# Mutations in a minibinder against a deazaflavin-dependent oxidoreductase

Target sequence: MQVARAIATVNKYVTNRVQGLWAWLIPPWAVVHHTGRTSGRAFRTPIVGFRTPQGFAIPMLYGPESQWVKNLVAAGGGEIQRGGKRYEFTGPRVISSSDITAKGIAGVYTRSAATALVGTIGRAV

Starting binder, 63 residues: DEEIEELLKTVPEAMRRVIRNLLQEARRRGFGLDEKTLRAAIDRLSQLFNQMAAQQAANERQD

Backbone model:
Amino acid sequence: MQVARAIATVNKYVTNRVQGLWAWLIPPWAVVHHTGRTSGRAFRTPIVGFRTPQGFAIPMLYGPESQWVKNLVAAGGGEIQRGGKRYEFTGPRVISSSDITAKGIAGVYTRSAATALVGTIGRAV
Amino acid sequence: DEEIEELLKTVPEAMRRVIRNLLQEARRRGFGLDEKTLRAAIDRLSQLFNQMAAQQAANERQD
Repeated sequence: MQVARAIATVNKYVTNRVQGLWAWLIPPWAVVHHTGRTSGRAFRTPIVGFRTPQGFAIPMLYGPESQWVKNLVAAGGGEIQRGGKRYEFTGPRVISSSDITAKGIAGVYTRSAATALVGTIGRAV
Repeated sequence: DEEIEELLKTVPEAMRRVIRNLLQEARRRGFGLDEKTLRAAIDRLSQLFNQMAAQQAANERQD
């Protein structure tokens, strides 16, 4: 009984510490909705993105040659789904991560990629 | 951080930079990152980033 309570207490402490780490490390995902520039088909791509003074920035963690990026640029935008709502995403452009102002965890993600796709989040659709 | 680098050898190269930077920043911020916690963090971050990469690749095949 005393041992079982001690084990439960230790497990709770470890779980709470790890939970704090995860909450800090992993921002909420968003989904970009984009249109294929050749096929015209609708696609959905999960991304991590942050509001910055330069716009809504999506670090290109897998390199600059991603098709979802090319689709968004070709169409002049798409939609971003966050928190159960969809928003217009307009004016997308690829810029150097060094030109983005981001602090904390957003800065770590942004500086982990050479470039980011930046655009404007508009009105809900 | 030689401990982090050894554990990252199991991670695809494309993800190593972001995971390394996240864990180094977490350690800098005072999180207790013993070996067990580092393994768990790397596994979970790799799983999440692998899911993102797989979805992006699927979209690329369809256009």

The target is a nitroreductase-family deazaflavin-dependent oxidoreductase from Actinomycetes. The site runs from a hydrophobic, helical patch (target L21, W24, L25, I105, V108 and Y109), past target W29 and Y62, to a polar loop (target R37 to S39). Binder helix 2 lies against the patch, helix 3 crosses the middle, and the C-terminal tail reaches the loop.

Every structure and binding effect described here is computed, not measured. Each candidate is made from the incumbent, the best design so far, and compared with it. Residues belong to the binder unless labelled as the target's.

## Candidate 1: L22F + D63I

Introducing L22F + D63I lowers predicted affinity. In the incumbent, L22 nestles among target L25, I105, V108 and Y109, while D63 hydrogen-bonds to the target's polar loop. Phenylalanine may crowd the first site, and the isoleucine side chain cannot form hydrogen bonds at the second. The candidate has no reliable placement, so both explanations are inferences.

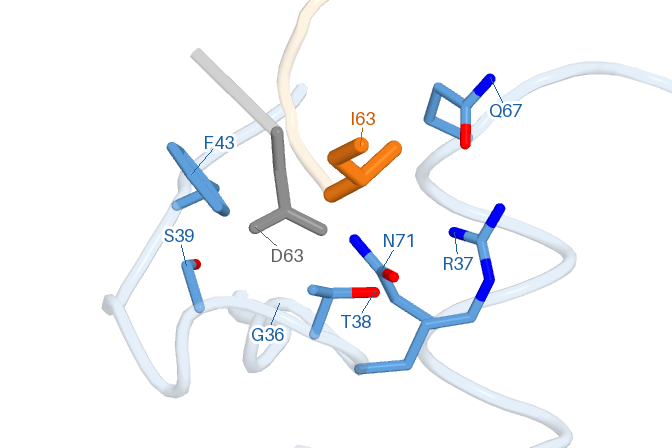
D63I near target R37, T38 and S39, with the old side chain gray, the new one orange and target residues blue. Dashes in these pictures mark polar contacts in a single prediction; only those that persist from model to model count as bonds in the text.

## Candidate 2: L22Y + R44Q

With L22Y + R44Q, computed binding is sharply down. Tyrosine brings bulk and a hydroxyl to the hydrophobic surroundings of L22, and glutamine shortens a side chain that rests against target W22. Either could contribute, but the new complex is too uncertain to show which.

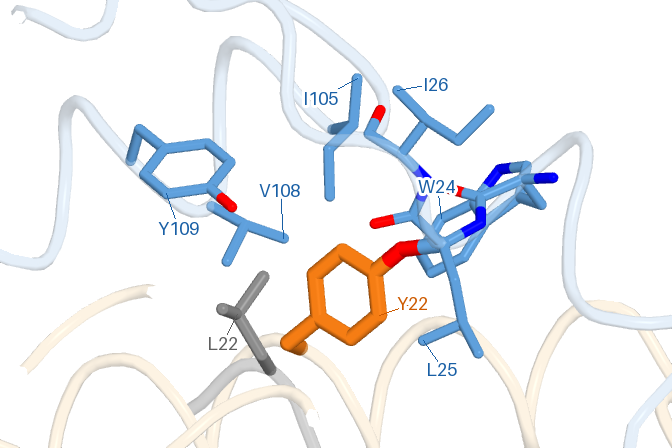
L22Y beside target L25, I105, V108 and Y109.

## Candidate 3: L48Q + R61E

The prediction for L48Q + R61E is improved binding. Q48 keeps leucine's contact with target I26 but loses target W29. E61 meets target F43, whereas R61 has no stable partner. Meanwhile Q62 and D63 leave that ring, and L33 leaves target L21. These exchanges do not readily explain the gain. Both mutations are carried forward.

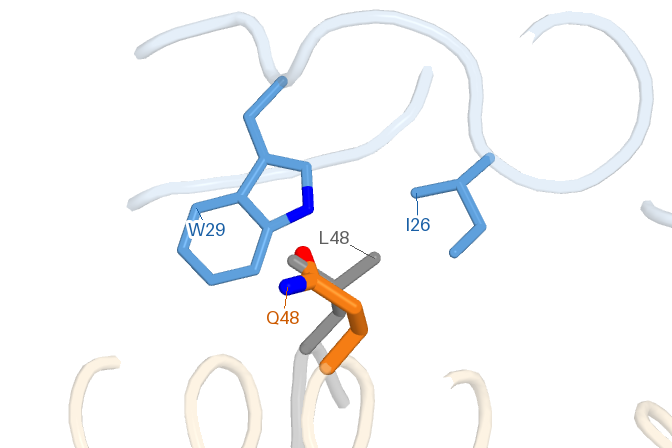
L48Q with target I26 and W29.

## Candidate 4: A53V + E61L

In brief, A53V + E61L is predicted to be much worse. V53 still touches target Y62, but Q56 loses its hydrogen bond to target W68. L61 gives up target F43 to Q62 and D63. Branched valine, less suited to helices than alanine, may disturb the close fit of helix 3, although its effect is not isolated.

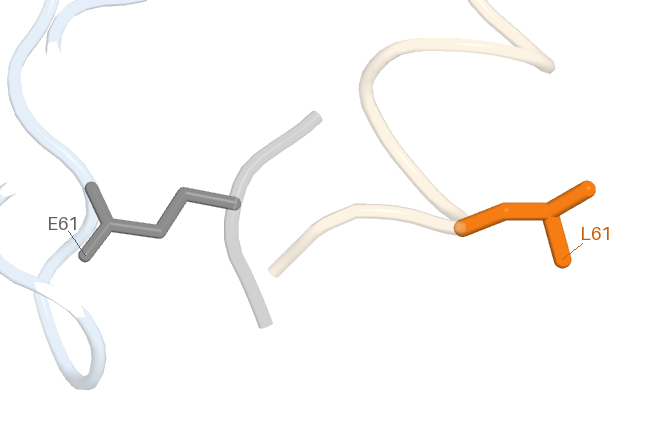
E61L, with the old binder laid onto the new pose and no target residue near enough to draw.

## Candidate 5: N59A + E61R

With N59A + E61R, the binder likely ranks alongside the incumbent in predicted binding. N59 hydrogen-bonds to the backbone of target R44, whereas A59 only grazes target H34, F43 and T45. R61 leaves target F43, and Q62 and D63 move in. The lost contacts appear dispensable or compensated, and the incumbent stays.

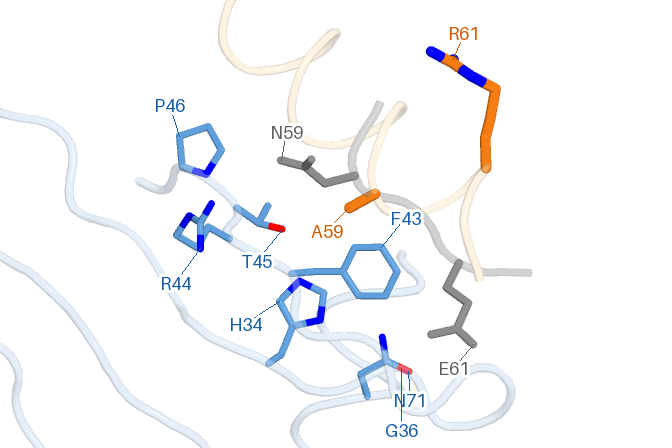
N59A + E61R near target H34, F43, R44 and T45.

## Candidate 6: V18P + E25G + R44Y + D63A

Should V18P + E25G + R44Y + D63A be made, recognition of the target is expected to deteriorate. P18 keeps target S112 but loses target L61 and Y109. G25 loses target V108 and scarcely reaches target W24. Y44 retains target W22, and A63 holds target S39 through its backbone. Proline and glycine both disfavor helices, so a weakened helix 2 is a plausible cause.

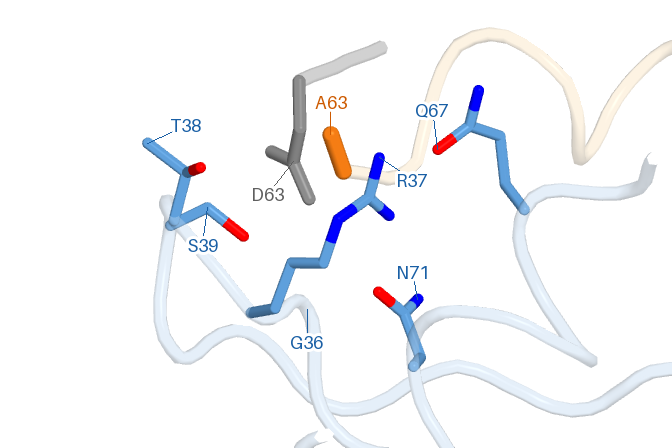
D63A beside target R37, T38 and S39.

## Candidate 7: V18R + G32Y

Introducing V18R + G32Y greatly lowers predicted affinity, and no dependable bound arrangement emerges. V18 sits against target L61, Y109 and S112, a largely nonpolar setting that may not accommodate a long, charged arginine. G32 has no lasting target contact, although tyrosine could alter its loop.

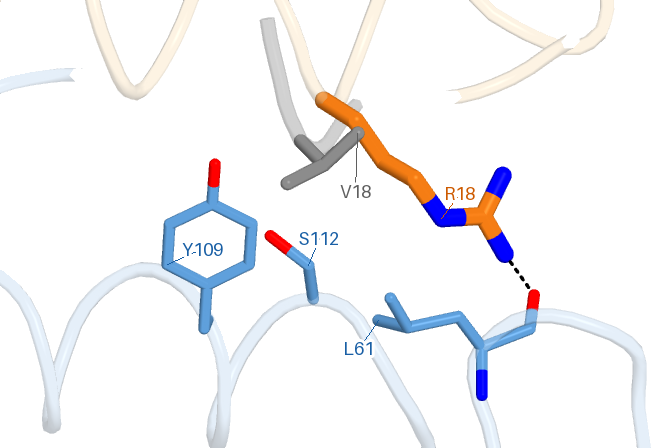
V18R with target L61, Y109 and S112.

## Candidate 8: L22Q + Q51R + Q55A + E61R

With L22Q + Q51R + Q55A + E61R, modelled binding falls steeply. Glutamine puts a polar amide where L22 meets the hydrophobic patch, a likely cost. The other mutations replace residues touching target W29, P46 and F43, respectively. Without a trustworthy complex, the fate of these contacts is unknown.

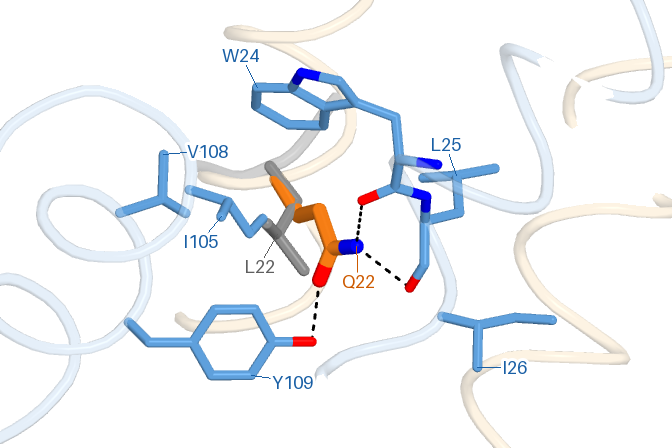
L22Q beside target L25, I105, V108 and Y109.

## Candidate 9: G32N + E61R

The prediction for G32N + E61R is essentially unaltered binding, and neither mutation is kept. Position 32 has no stable target contact before or after, and Q62 takes over target F43 as position 61 leaves it. Restoring arginine again seems to cost little, which points toward L48Q as the source of candidate 3's gain without proving it.

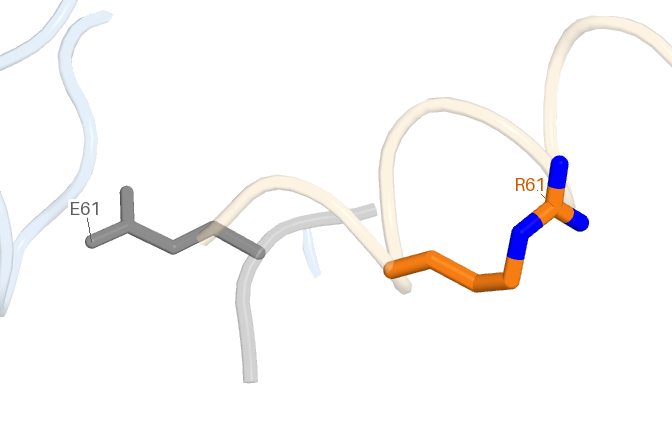
E61R, with the old binder laid onto the new pose and no target residue within drawing range.

## Candidate 10: N21H + R29H + G32N + E61R

In a word, the prediction for N21H + R29H + G32N + E61R is worse. The last two mutations are neutral together in candidate 9, which implicates the histidines. H29 preserves arginine's contact with target W24, but H21 loses asparagine's hydrogen bond to target S112. R17 also leaves that serine and V18 leaves target Y109, suggesting that this stretch of helix 2 loosens.

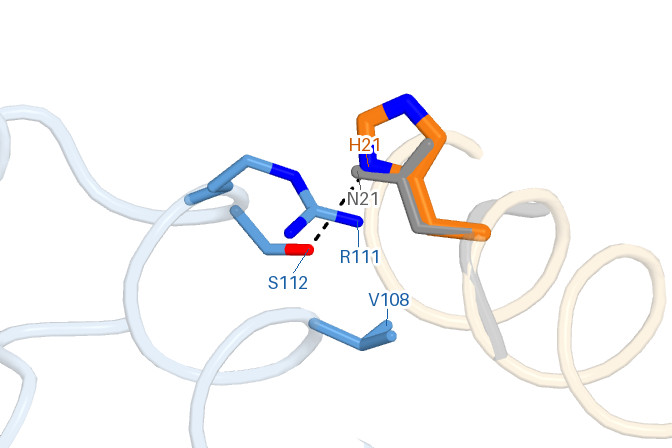
N21H with target V108, R111 and S112.

## Candidate 11: E25Q + L45H

With E25Q + L45H, the binder is expected to rank far below the incumbent. E25 lies against target W24 and V108, and glutamine keeps its shape while removing its charge. L45 meets target L25 and I26, aliphatic partners probably less suited to a polar histidine ring. The new contacts cannot be assigned with confidence.

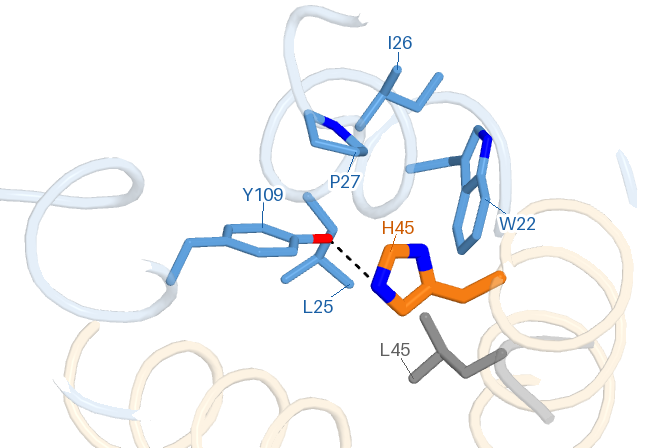
L45H near target W22, L25, I26 and P27.

## Candidate 12: R29K + L33V + L45H + E60G

Should R29K + L33V + L45H + E60G be made, predicted recognition deteriorates severely, leaving the binder's position uncertain. In the incumbent, R29 contacts target W24, L33 brushes target L21, and E60 contacts target Q67. A second large loss involving L45H strengthens the suspicion that position 45 needs a nonpolar side chain, though neither candidate isolates it.

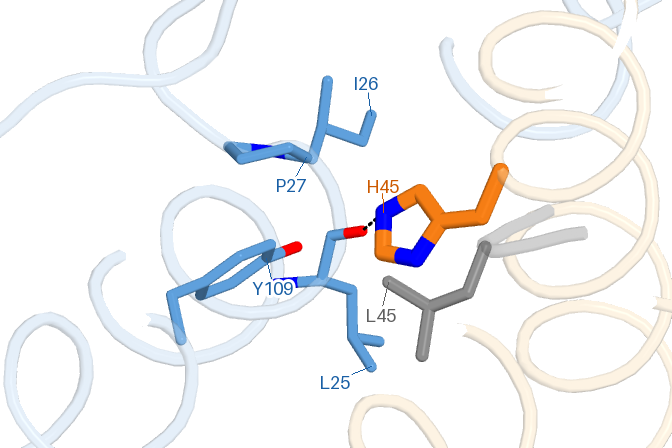
L45H near target L25, I26, P27 and Y109.

## Candidate 13: N21G + E25P + R44V + Q51R

Introducing N21G + E25P + R44V + Q51R greatly reduces computed affinity and gives no credible pose. The mutations remove the side chain bonded to target S112 and replace those touching target W24, W22 and W29. As in candidate 6, glycine and proline enter helix 2 together, so the helix itself may suffer.

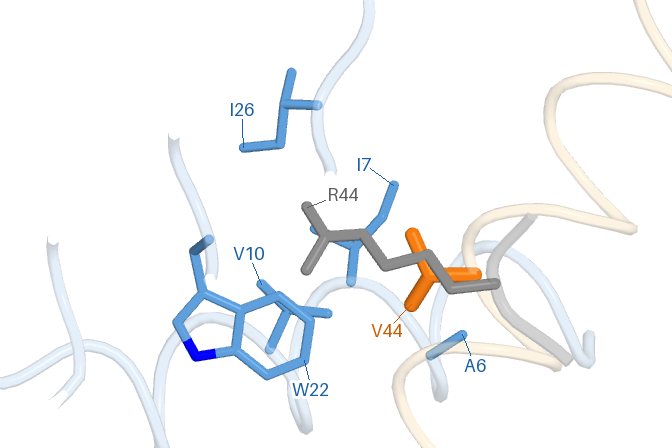
R44V with target A6, I7, V10, W22 and I26.

## Candidate 14: M52L + E61R

With M52L + E61R, predicted binding is flat, and the incumbent stays. L52 retains target W29, P46 and Y62 but lacks methionine's reach to target I47 and V48. Q62 and D63 again replace position 61 at target F43. A shorter hydrophobic side chain appears sufficient at position 52.

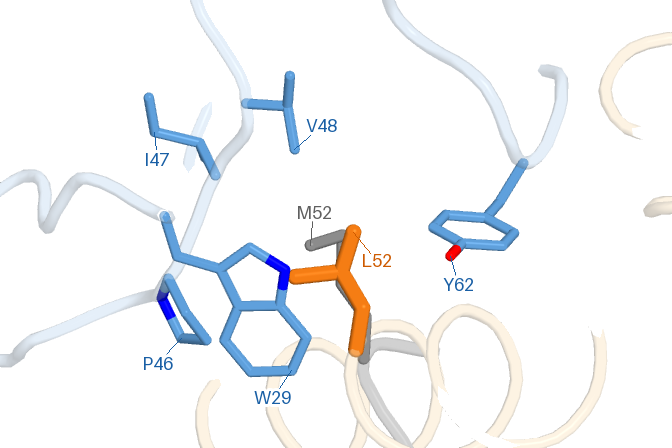
M52L among target W29, P46, I47, V48 and Y62.

## Candidate 15: L22W + Q56Y

The prediction for L22W + Q56Y is severely impaired binding, with no well-defined complex. Tryptophan is probably too large for the space leucine fills. Q56 hydrogen-bonds to target W68 and the backbone of target P46, a geometry that its amide suits and tyrosine is unlikely to reproduce.

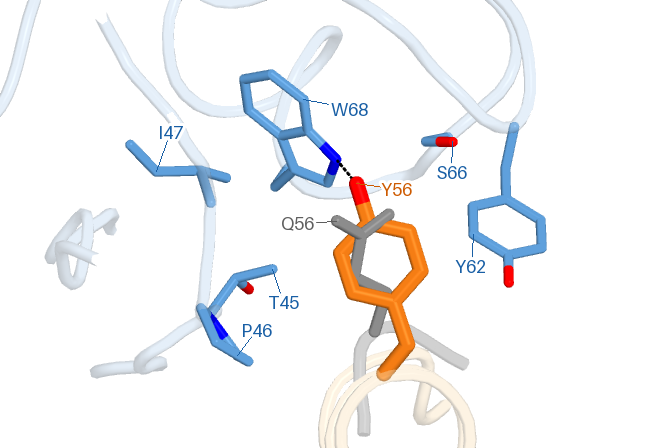
Q56Y beside target T45, P46, Y62 and W68.

## Candidate 16: A14R + M15N + M52L + E60D

In a word, the prediction for A14R + M15N + M52L + E60D is better. A14 only skims target L61 and M15 has no stable partner, whereas R14 and N15 both engage target Y62, N15 with a hydrogen bond. D60 adds contact with target S66 and a bond to the backbone of target Q67. L52 behaves as in neutral candidate 14, so the new contacts elsewhere are the likelier explanation. All four mutations are carried forward.

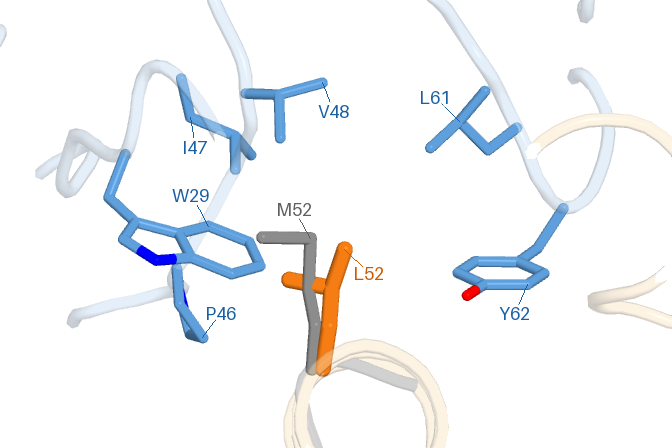
M52L with target W29, P46, L61 and Y62.

## Candidate 17: R14M + F31T + F49L + D63E

With R14M + F31T + F49L + D63E, the binder is expected to rank far below the incumbent. T31 loses phenylalanine's contacts with target G20, L21 and W24. L49 keeps its backbone bond to target Y62 but loses target P27, L61 and Y109. M14 still meets target Y62, while E63 lacks aspartate's salt bridge to target R37. Lost aromatic packing plausibly accounts for much of the drop.

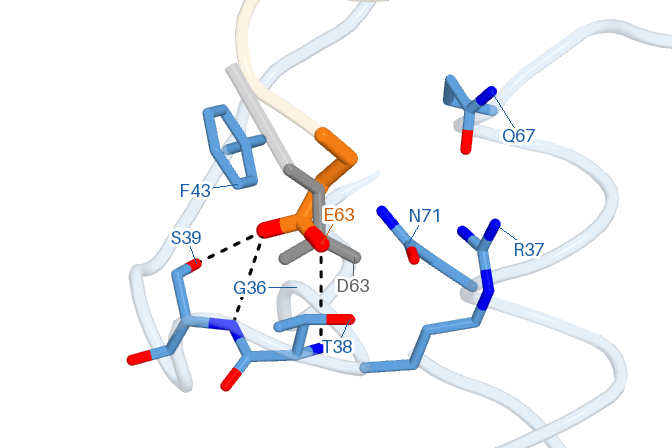
D63E near target G36, R37, T38, S39 and Q67.

## Candidate 18: R17K + D63Q

Should R17K + D63Q be made, predicted recognition improves. K17 stays against target S112 but loses arginine's bond to the backbone of target R111. Q63 trades the salt bridge with target R37 for a hydrogen bond and pairs its backbone with that of target R37, T38 and S39. Q62 gains target H34 and N71, although N59 and D60 lose bonds to the target's backbone. A better-seated tail may explain the gain, and both mutations are carried forward.

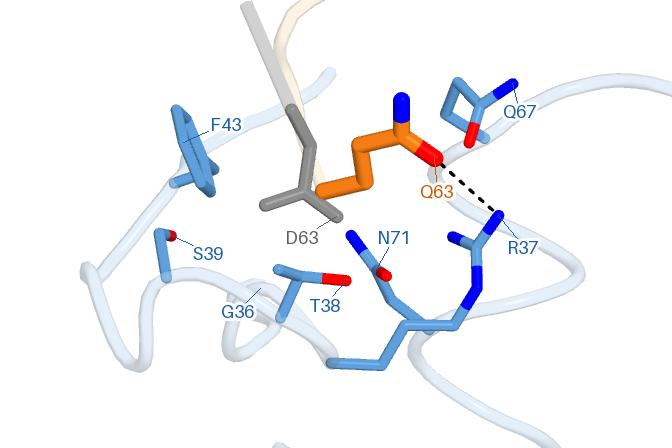
D63Q near target R37, T38, S39 and N71.

## Candidate 19: L22H + E25D + Q51R + Q55A

Introducing L22H + E25D + Q51R + Q55A lowers predicted affinity. H22 remains in the hydrophobic patch and hydrogen-bonds to target Y109, which may not repay the burial of a polar ring. The shorter D25 loses glutamate's salt bridge to target R111, and A26 leaves target W24. A55 still touches target P46, and position 51 has no stable partner either way, so the helix 2 mutations seem the likelier causes.

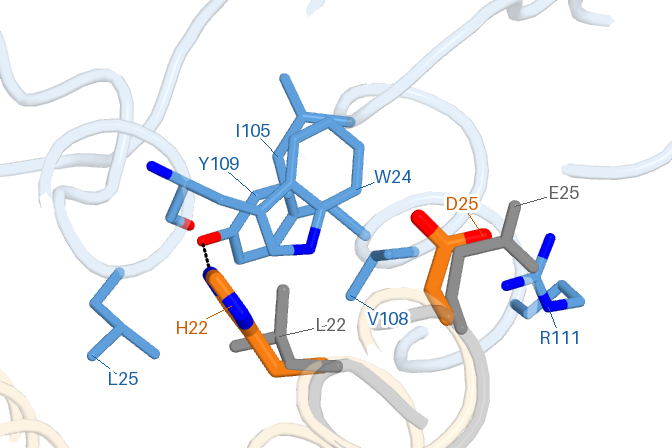
L22H + E25D beside target W24, V108, Y109 and R111.

## The final design

The overall best is candidate 18, which carries A14R + M15N + R17K + L48Q + M52L + E60D + R61E + D63Q. Its predicted binding is far better than the starting design's, and its interface is modelled with confidence.

Final sequence: DEEIEELLKTVPERNRKVIRNLLQEARRRGFGLDEKTLRAAIDRLSQQFNQLAAQQAANDEQQ

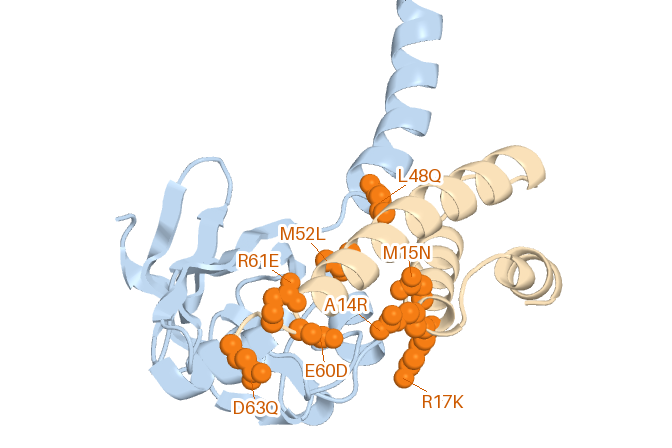
The whole final complex, with the target pale blue, the binder pale orange and side chains that differ from the start as orange spheres.

## What the predictions favor

Because every candidate combines mutations, preferences at single positions are inferred. The predictions favor nonpolar side chains of the right size: V18 and L22 against target Y109 and its neighbors, leucine at 45, and aromatic F31 and F49 against target W24 and Y109, respectively. Position 52 accepts leucine or methionine, beside a small A53.

Around this core they favor polar partners: N15 for target Y62, N21 for target S112, E25 for target R111, and Q56 for the backbone of target P46. Glutamine suits position 48, and also position 63, where the tail's backbone pairs with the target's polar loop. Position 61 takes glutamate or arginine.

The predictions disfavor designs with aromatic or polar replacements for L22, arginine at 18, histidine at 45, tyrosine at 56, smaller residues at 31 and 49, or proline and glycine within helix 2.